# Nanobody design against a Regulator of ribonuclease activity B domain-containing protein

Target, from unclassified Asticcacaulis: MMKTIAVTAVLALACGLPAYAQDKAAPSASEALFADMKAHAPWDTSGDLLWTFYFVGPDKADLQAVASLLAAKGYTVVDIRLQDNADKAAPALLQLQVEKVEHLTPAKLDAREQELYTLAEGHGEVLYDGMDVGPAQ

Starting nanobody, numbered sequentially along the chain: QVQLQESGGGLVQAGGSLRLSCAASAAISIFRYVGWYRQAPGKERAAAAAARGPRRTYAADSVKGRFTISRDNAKNTVYLQMNSLKPEDTAVYYCAARPYYSPEPDYWGQGTQVTVSS

Modelled complex:
């Protein structure tokens, strides 16, 4: 009967794909950022770049504590100011901006951001709010 | 150059729902923010809702609790779910985004019309 052969073929095909091998082939968020930046940024993306990191929270003293720890680790503290929020009806948060000129790879950026998430978790309602990257000069 | 394409606009009765889509030509993980702005006739363009980084979202007070922004990284798409729509929500809705490496200008879509009839 032709139906029996078709069912067997479908079952054999369904068992053959290792799903997690395909998932591991996809670039990470940091790998995607570096590839896109290399392709499209209007400045030289090799070597040292200016990395900017943001923290937000309602309490200036908590942000000042984070700033002091980062300054001791060689970051430049830029300022603490009200976060630019497109809708003033949302609760205003203070934003700490720090920066560092350095050469990062995708793996080093991931490790750095994990350190910054962990740092923020130790300081009240402070959240690590991501980063920007630009030319060192 | 990153391209943004909005879809999902249209005509809907007050109290109804729409979901807007913003499809990006790049991974949405490269954006420091991506959001929805709207411009009603005779008014300035104003932010409605935004996602900042991988974890944070904001919404304008006029739409808080009614509009929800979400991400689908696999489809490089950001959504705006709009519930309990009011005639005052009538506007052209624009998707805008800024990569982590480009301080300006933001990338903008062409806009999609949302019309809420009473």
């Amino acid at each position: 009967m032709m139906k029996t052969i078709a069912v067997t073929a479908v079952l054999a095909l369904a068992c053959g794909l290792p799903a997690y091998a395909q998932d591991k082939a996809a670039p990470s968020a940091s790998e995607a950022l570096f590839a896109d930046m290399k392709a499209h940024a209007p400045w030289d993306t090799s070597g040292d770049l200016l990395w900017t990191f943001y923290f937000v929270g309602p309490d200036k003293a908590d942000l000042q504590a984070v700033a002091s720890l980062l300054a001791a680790k060689g970051y430049t503290v830029v300022d603490i100011r009200l976060q630019d929020n497109a809708d003033k009806a949302a609760p205003a948060l203070l934003q700490l901006q720090v920066e560092k000129v350095e050469h990062l790879t995708p793996a080093k950026l991931d490790a750095r951001e994990q350190e910054l998430y962990t740092l923020a978790e130790g300081h009240g309602e402070v959240l690590y709010d991501g980063m920007d990257v630009g030319p060192a000069q | 150059q990153v391209q943004l394409q909005e879809s999902g606009g249209g005509l809907v009765q007050a109290g109804g729902s729409l979901r807007l889509s913003c499809a990006a030509s790049a991974a949405i993980s490269i954006f420091r923010y991506v959001g929805w702005y709207r411009q009603a006739p005779g008014k300035e363009r104003a932010a409605a809702a935004a996602a900042r980084g991988p974890r944070r979202t904001y919404a304008a007070d006029s739409v808080k609790g009614r509009f929800t922004i979400s991400r689908d990284n696999a489809k490089n798409t950001v959504y705006l779910q709009m519930n309990s729509l009011k005639p005052e929500d009538t506007a052209v809705y624009y998707c805008a985004a800024r990569p982590y490496y480009s301080p300006e200008p933001d990338y903008w879509g062409q806009g999609t019309q949302v019309t809420v009839s009473s």

All structures and changes in binding described here are predictions, not measurements.

## Step 1

Q: Binder Arg32 in CDR1 rests against target Tyr54 and forms a salt bridge with Asp132; Ala59 in CDR2 has no lasting contact. Should arginine 32 to serine plus alanine 59 to arginine go into affinity maturation?

A: No; the pair is predicted to undermine binding. No reliable pose emerges. Losing the salt bridge may matter, but neither change is tested alone.

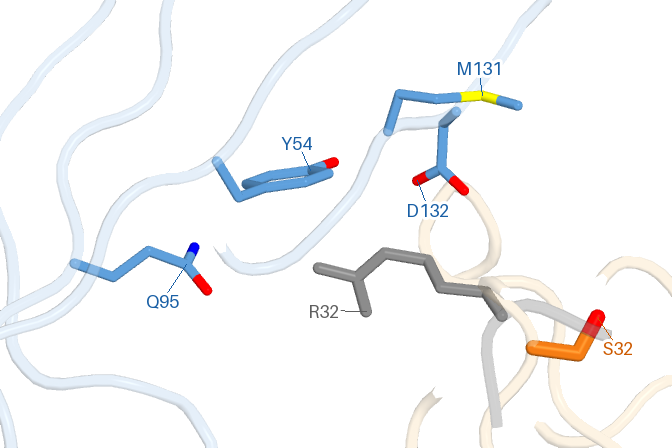
Arginine 32 to serine, overlaid on the earlier pose near Tyr54 and Asp132, with the old side chain gray, the new one orange and target residues blue. In every panel, a dashed line is a polar contact in that particular model; the text goes by what most predictions agree on, which may be fewer bonds.

## Step 2

Q: Binder Arg56 in CDR2 touches target Leu127 and pairs with Asp129. What would you expect from arginine 56 to asparagine?

A: Expect weaker binding. The pose becomes uncertain, perhaps because this version of the interface depends on that charge pair.

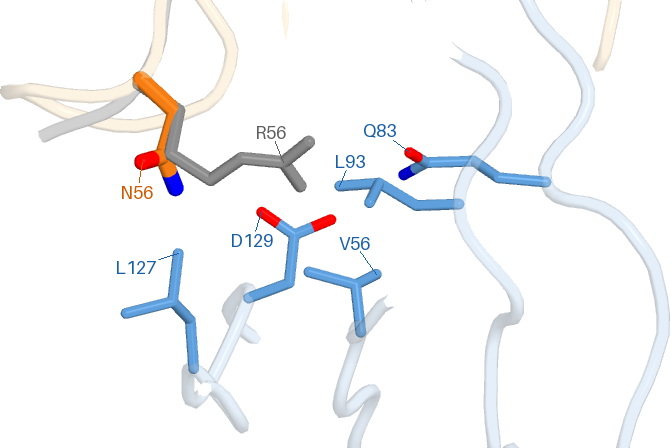
Arginine 56 to asparagine, overlaid on the earlier pose near target Leu127 and Asp129.

## Step 3

Q: Binder Tyr100 in CDR3 contacts target Leu33 and Met131 and bonds backbone to backbone with Val133. Would tyrosine 100 to phenylalanine, with arginine 32 to serine removing the Asp132 salt bridge, bind better or worse than the running best?

A: Worse, by prediction, with no dependable pose. Ser32 recurs from step 1, making it a suspect without clearing Phe100.

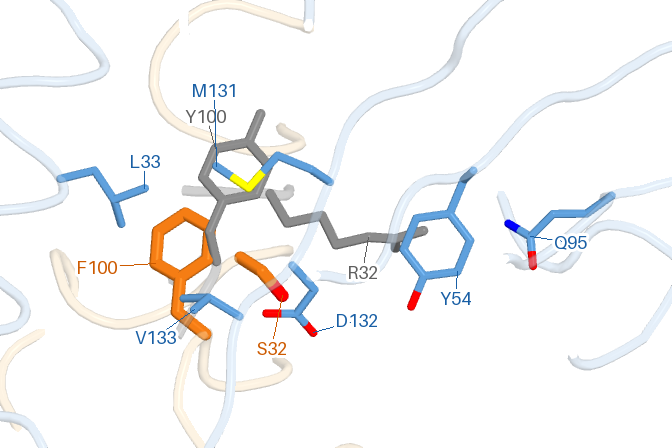
Tyrosine 100 to phenylalanine and arginine 32 to serine, near target Leu33, Tyr54, Met131 and Asp132.

## Step 4

Q: Binder Arg52 in CDR2 only grazes target Gln83 and Asn85. Is arginine 52 to asparagine tolerated without loss of affinity?

A: No, predicted affinity falls and the placement is unclear. Such light contacts do not explain the loss.

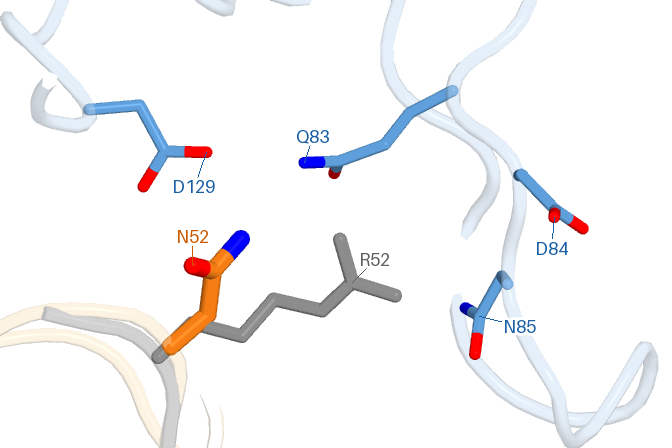
Arginine 52 to asparagine, overlaid on the earlier pose near target Gln83 and Asn85.

## Step 5

Q: Binder Tyr58 in CDR2 has no consistent target partner. Does tyrosine 58 to glutamine strengthen or weaken the complex?

A: Neither, in the model, so the starting design remains the running best. Gln58 brushes target Ala86 in a shifted pose. Gains near target Leu127, Asp129 and Asp132 may offset binder Tyr101 leaving target Leu33.

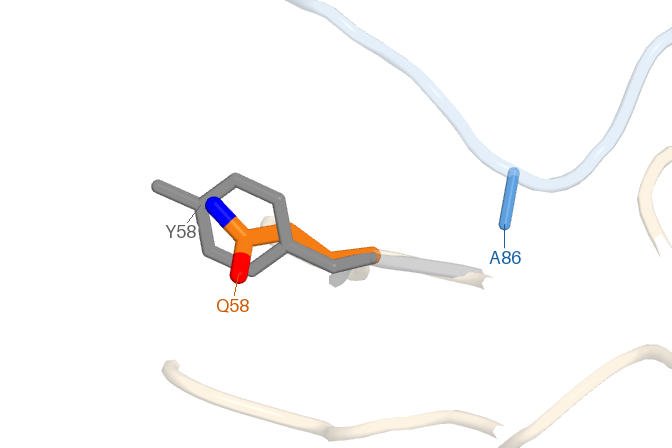
Tyrosine 58 to glutamine near target Ala86, with the old binder overlaid on the new pose.

## Step 6

Q: Binder Pro103 in CDR3 stays clear of any steady contact. Does proline 103 to arginine improve binding?

A: Yes, predicted binding improves, and this becomes the running best. Arg103 lightly touches target His40 and Pro42, while binder Tyr58 gains target Pro91. Added positive charge may suit this aspartate-rich surface, or removing proline may relax the loop.

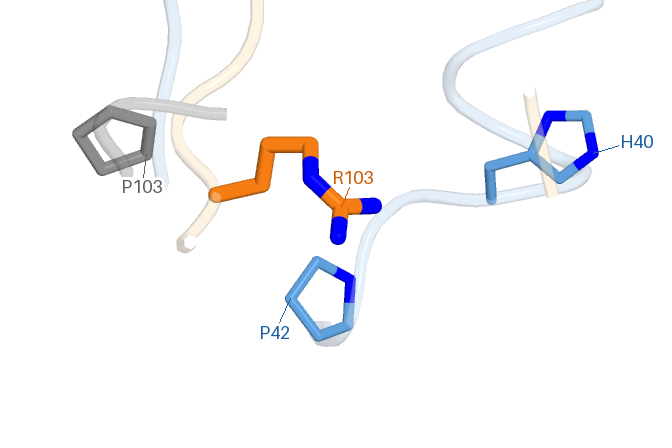
Proline 103 to arginine near target His40 and Pro42, with the old binder overlaid on the new pose.

## Step 7

Q: The backbone of binder Ser102 in CDR3 hydrogen-bonds to target Trp43 and Val133. Should serine 102 to glycine go into affinity maturation?

A: No; it is predicted to undermine binding badly, leaving no trustworthy pose. Glycine could make the same backbone bonds, but its flexibility may unsettle the loop.

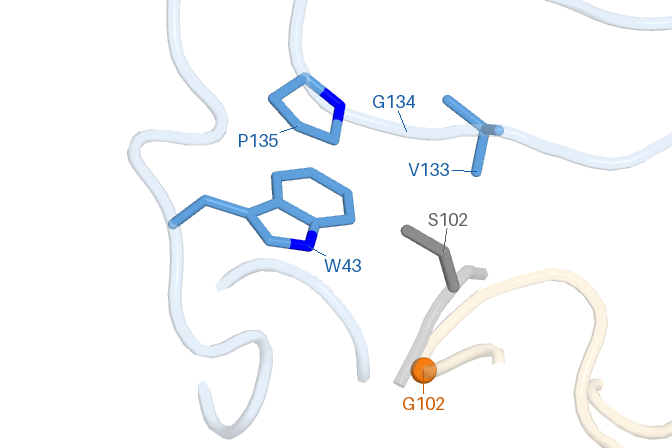
Serine 102 to glycine near target Trp43 and Val133.

## Step 8

Q: In the running best, binder Arg52 now hydrogen-bonds to target Asn85 and forms a salt bridge with Asp129. What would you expect from arginine 52 to asparagine here?

A: Expect weaker binding. Asn52 hydrogen-bonds to target Asp129, and Tyr58 loses target Pro91. New contacts with target Val56 and Ala89 apparently do not compensate.

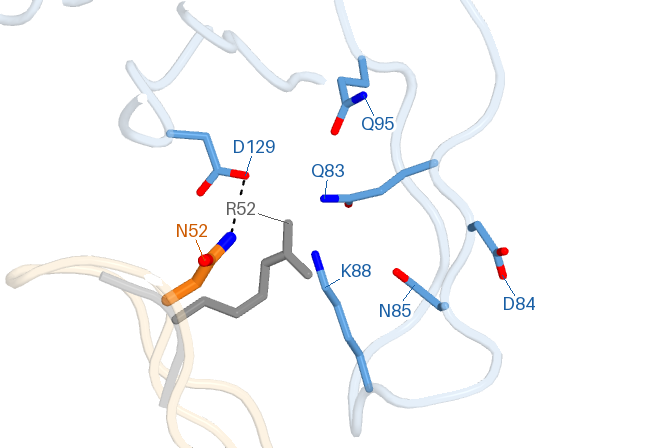
Arginine 52 to asparagine near target Asn85 and Asp129.

## Step 9

Q: Binder Arg55 in CDR2 leans on target Tyr117, while Arg52 holds Asn85 and Asp129. Would arginine 52 to asparagine plus arginine 55 to glycine bind better or worse than the running best?

A: Better, by prediction, and both changes carry forward. Asn52 again bonds to target Asp129, and Gly55 has no stable contact. Binder Pro54 gains target Asp129 and Gly130, and Arg32 gains Gly130, though Ile30 and Tyr101 lose target Leu33. Comparison with step 8 credits Gly55, at least alongside Asn52; it may let the loop settle closer to the target strand.

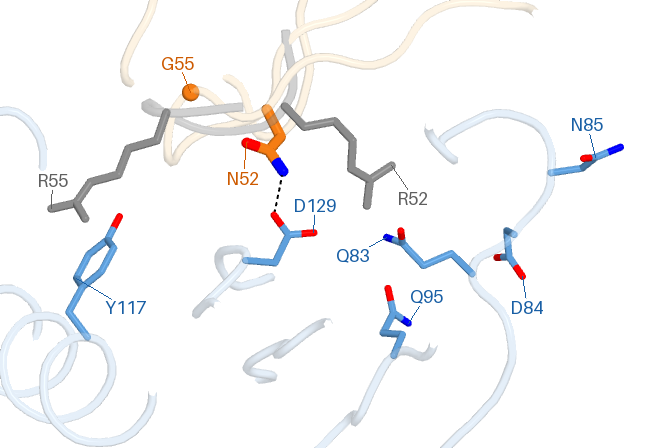
Arginine 52 to asparagine and arginine 55 to glycine, near target Asn85, Tyr117 and Asp129.

## Step 10

Q: Binder Ser29 in CDR1 touches target Ala29, and Tyr101 in CDR3 nestles against target Met37, His40, Ala41 and Trp43. Is serine 29 to tyrosine plus tyrosine 101 to lysine tolerated?

A: No, predicted affinity drops sharply. The binder sits differently, with Tyr29 disengaged and Lys101 meeting target Tyr54, Asp129, Met131 and Asp132. Lysine probably suits the largely nonpolar ring site poorly, though either change could be responsible.

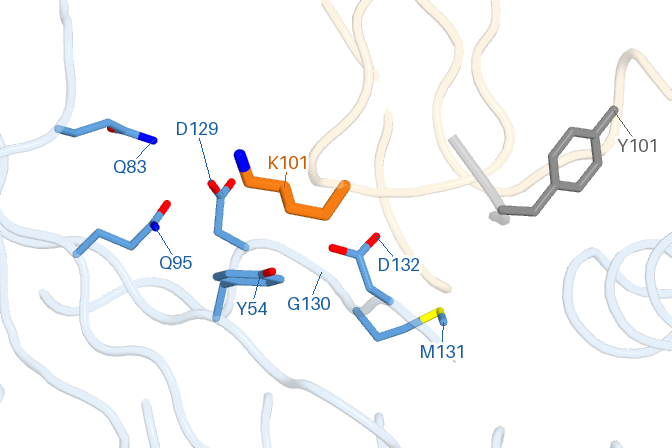
Tyrosine 101 to lysine near target Tyr54, Asp129 and Asp132, with the old binder overlaid on the new pose.

## Step 11

Q: Binder Arg32 touches target Tyr54 and Gly130, bonds to the backbone of Asp129 and Met131, and pairs with Asp132. Does arginine 32 to lysine strengthen or weaken the complex?

A: Neither, in the model, and the running best stands. Lys32 keeps the Asp132 salt bridge and Met131 bond, although Tyr100 loses its bond to target Val133. Preserving the positive charge seems sufficient.

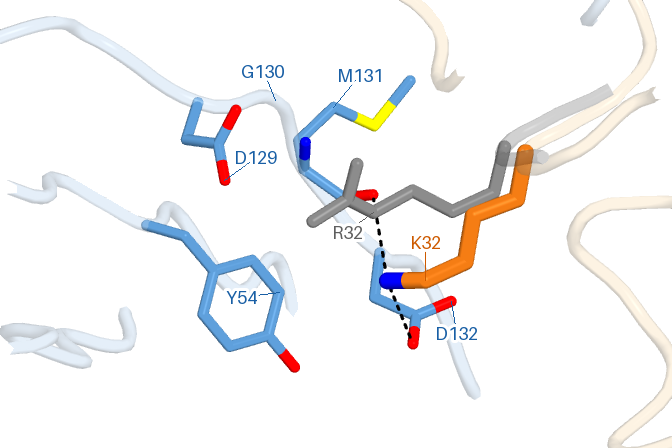
Arginine 32 to lysine near target Tyr54, Met131 and Asp132.

## Step 12

Q: In CDR3, binder Arg98 forms a salt bridge with target Asp132, and Tyr107 skims His40. Does arginine 98 to tyrosine plus tyrosine 107 to glycine improve binding?

A: No, predicted binding is far worse. Neither new residue engages the target, the pose shifts, and Arg32 loses contacts along target Asp129 to Met131. The missing charge is a plausible cause, but Gly107 may also loosen the loop.

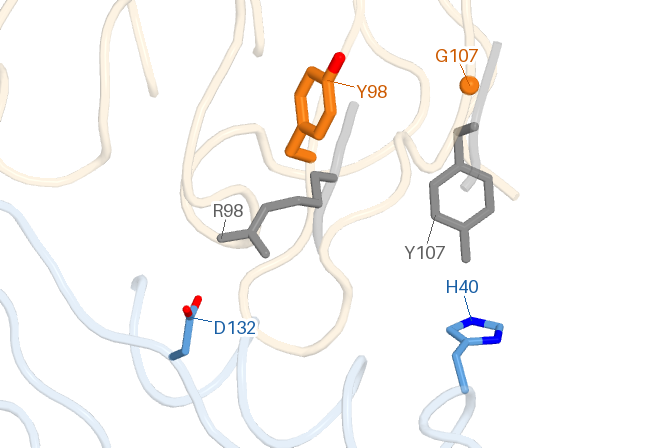
Arginine 98 to tyrosine and tyrosine 107 to glycine, near target His40 and Asp132.

## Step 13

Q: Binder Arg56 and Arg98 pair with target Asp129 and Asp132, respectively. Should arginine 56 to glutamine plus arginine 98 to asparagine go into affinity maturation?

A: No; predicted binding suffers greatly, and no clear pose forms. Two salt bridges go at once. With step 12, this suggests that Arg98 matters, without isolating it.

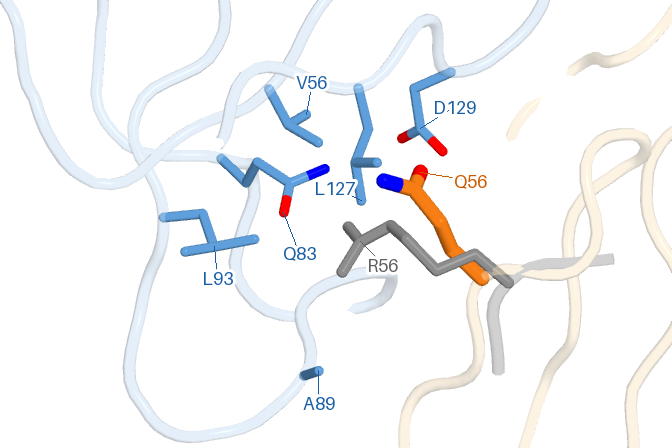
Arginine 56 to glutamine, overlaid on the earlier pose near target Leu127 and Asp129.

## Step 14

Q: Binder Arg32 still bonds to the target backbone and pairs with Asp132. What would you expect from arginine 32 to leucine?

A: Expect much weaker binding; the model cannot place the binder reliably. Unlike lysine, leucine offers neither charge nor side-chain hydrogen bonds, which this site appears to need.

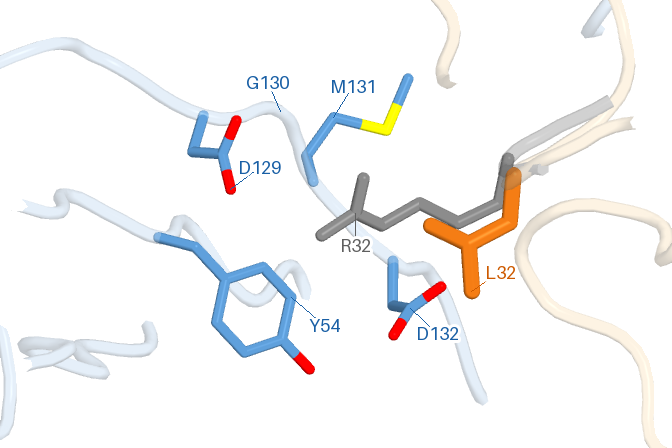
Arginine 32 to leucine, overlaid on the earlier pose near target Tyr54, Asp129 and Asp132.

## Step 15

Q: Binder Tyr33 in CDR1 lies against target Asp87. Would tyrosine 33 to methionine bind better or worse than the running best?

A: Far worse, by prediction, with the pose in doubt. One contact hardly explains this; the ring may also support the binder's loops.

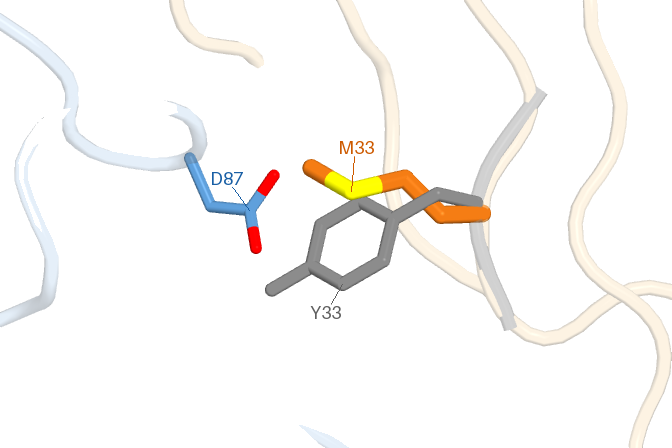
Tyrosine 33 to methionine, overlaid on the earlier pose near target Asp87.

## Step 16

Q: Binder Arg56 pairs with target Asp129, and Tyr100 contacts target Leu33, Met131 and the Val133 backbone. Is arginine 56 to asparagine plus tyrosine 100 to isoleucine tolerated?

A: Yes, and predicted affinity improves greatly, so both carry forward. In a shifted pose, Asn56 touches target Leu127 and hydrogen-bonds to Asp129 and the Tyr128 backbone. Ile100 keeps tyrosine's contacts and also nestles against Val133, a plausible fit for a branched hydrophobic residue. Binder Ile30 regains target Leu33, while Arg32 loses Gly130 and Met131. Asn56 alone lowers predicted binding in step 2, so its value probably depends on context, and neither change earns sole credit.

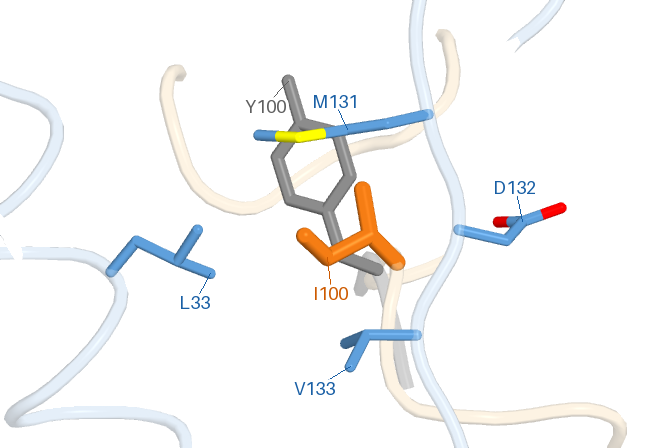
Tyrosine 100 to isoleucine near target Leu33, Met131 and Val133.

## What this target wants

The best design overall comes from step 16: QVQLQESGGGLVQAGGSLRLSCAASAAISIFRYVGWYRQAPGKERAAAAAANGPGNTYAADSVKGRFTISRDNAKNTVYLQMNSLKPEDTAVYYCAARPIYSREPDYWGQGTQVTVSS

It carries Asn52, Gly55, Asn56, Ile100 and Arg103, has a confidently modelled interface, and is predicted to bind far better than the start.

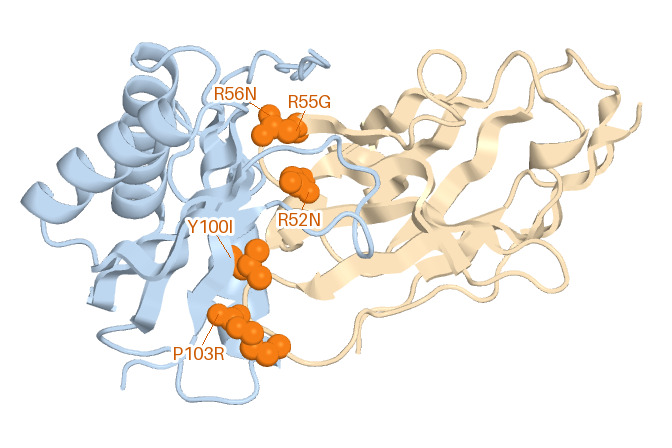
The final complex, with the target pale blue, the binder pale orange and side chains that differ from the start as orange spheres.

The predictions favor positive charge facing the target's acidic strand: arginine or lysine at binder position 32, and Arg98 and Arg103 beside target Asp132. In the final pose, Arg32 pairs with target Asp129, though it lies near the like-charged Lys88. Asp129 also accepts hydrogen bonds from binder Asn52, Asn56 and Tyr58, an arrangement favored with glycine at 55.

They also favor hydrophobic Ile30 and Ile100 against target Leu33, with Ile100 reaching Met131 and Val133, and aromatic Tyr101 among target Asp36, Met37, His40 and Trp43.

They disfavor an uncharged residue at 32, methionine at 33, glycine at 102, and asparagine at 52 or 56 without the accompanying changes. Replacing Arg98 or Tyr101 also looks risky, though that evidence comes only from paired changes.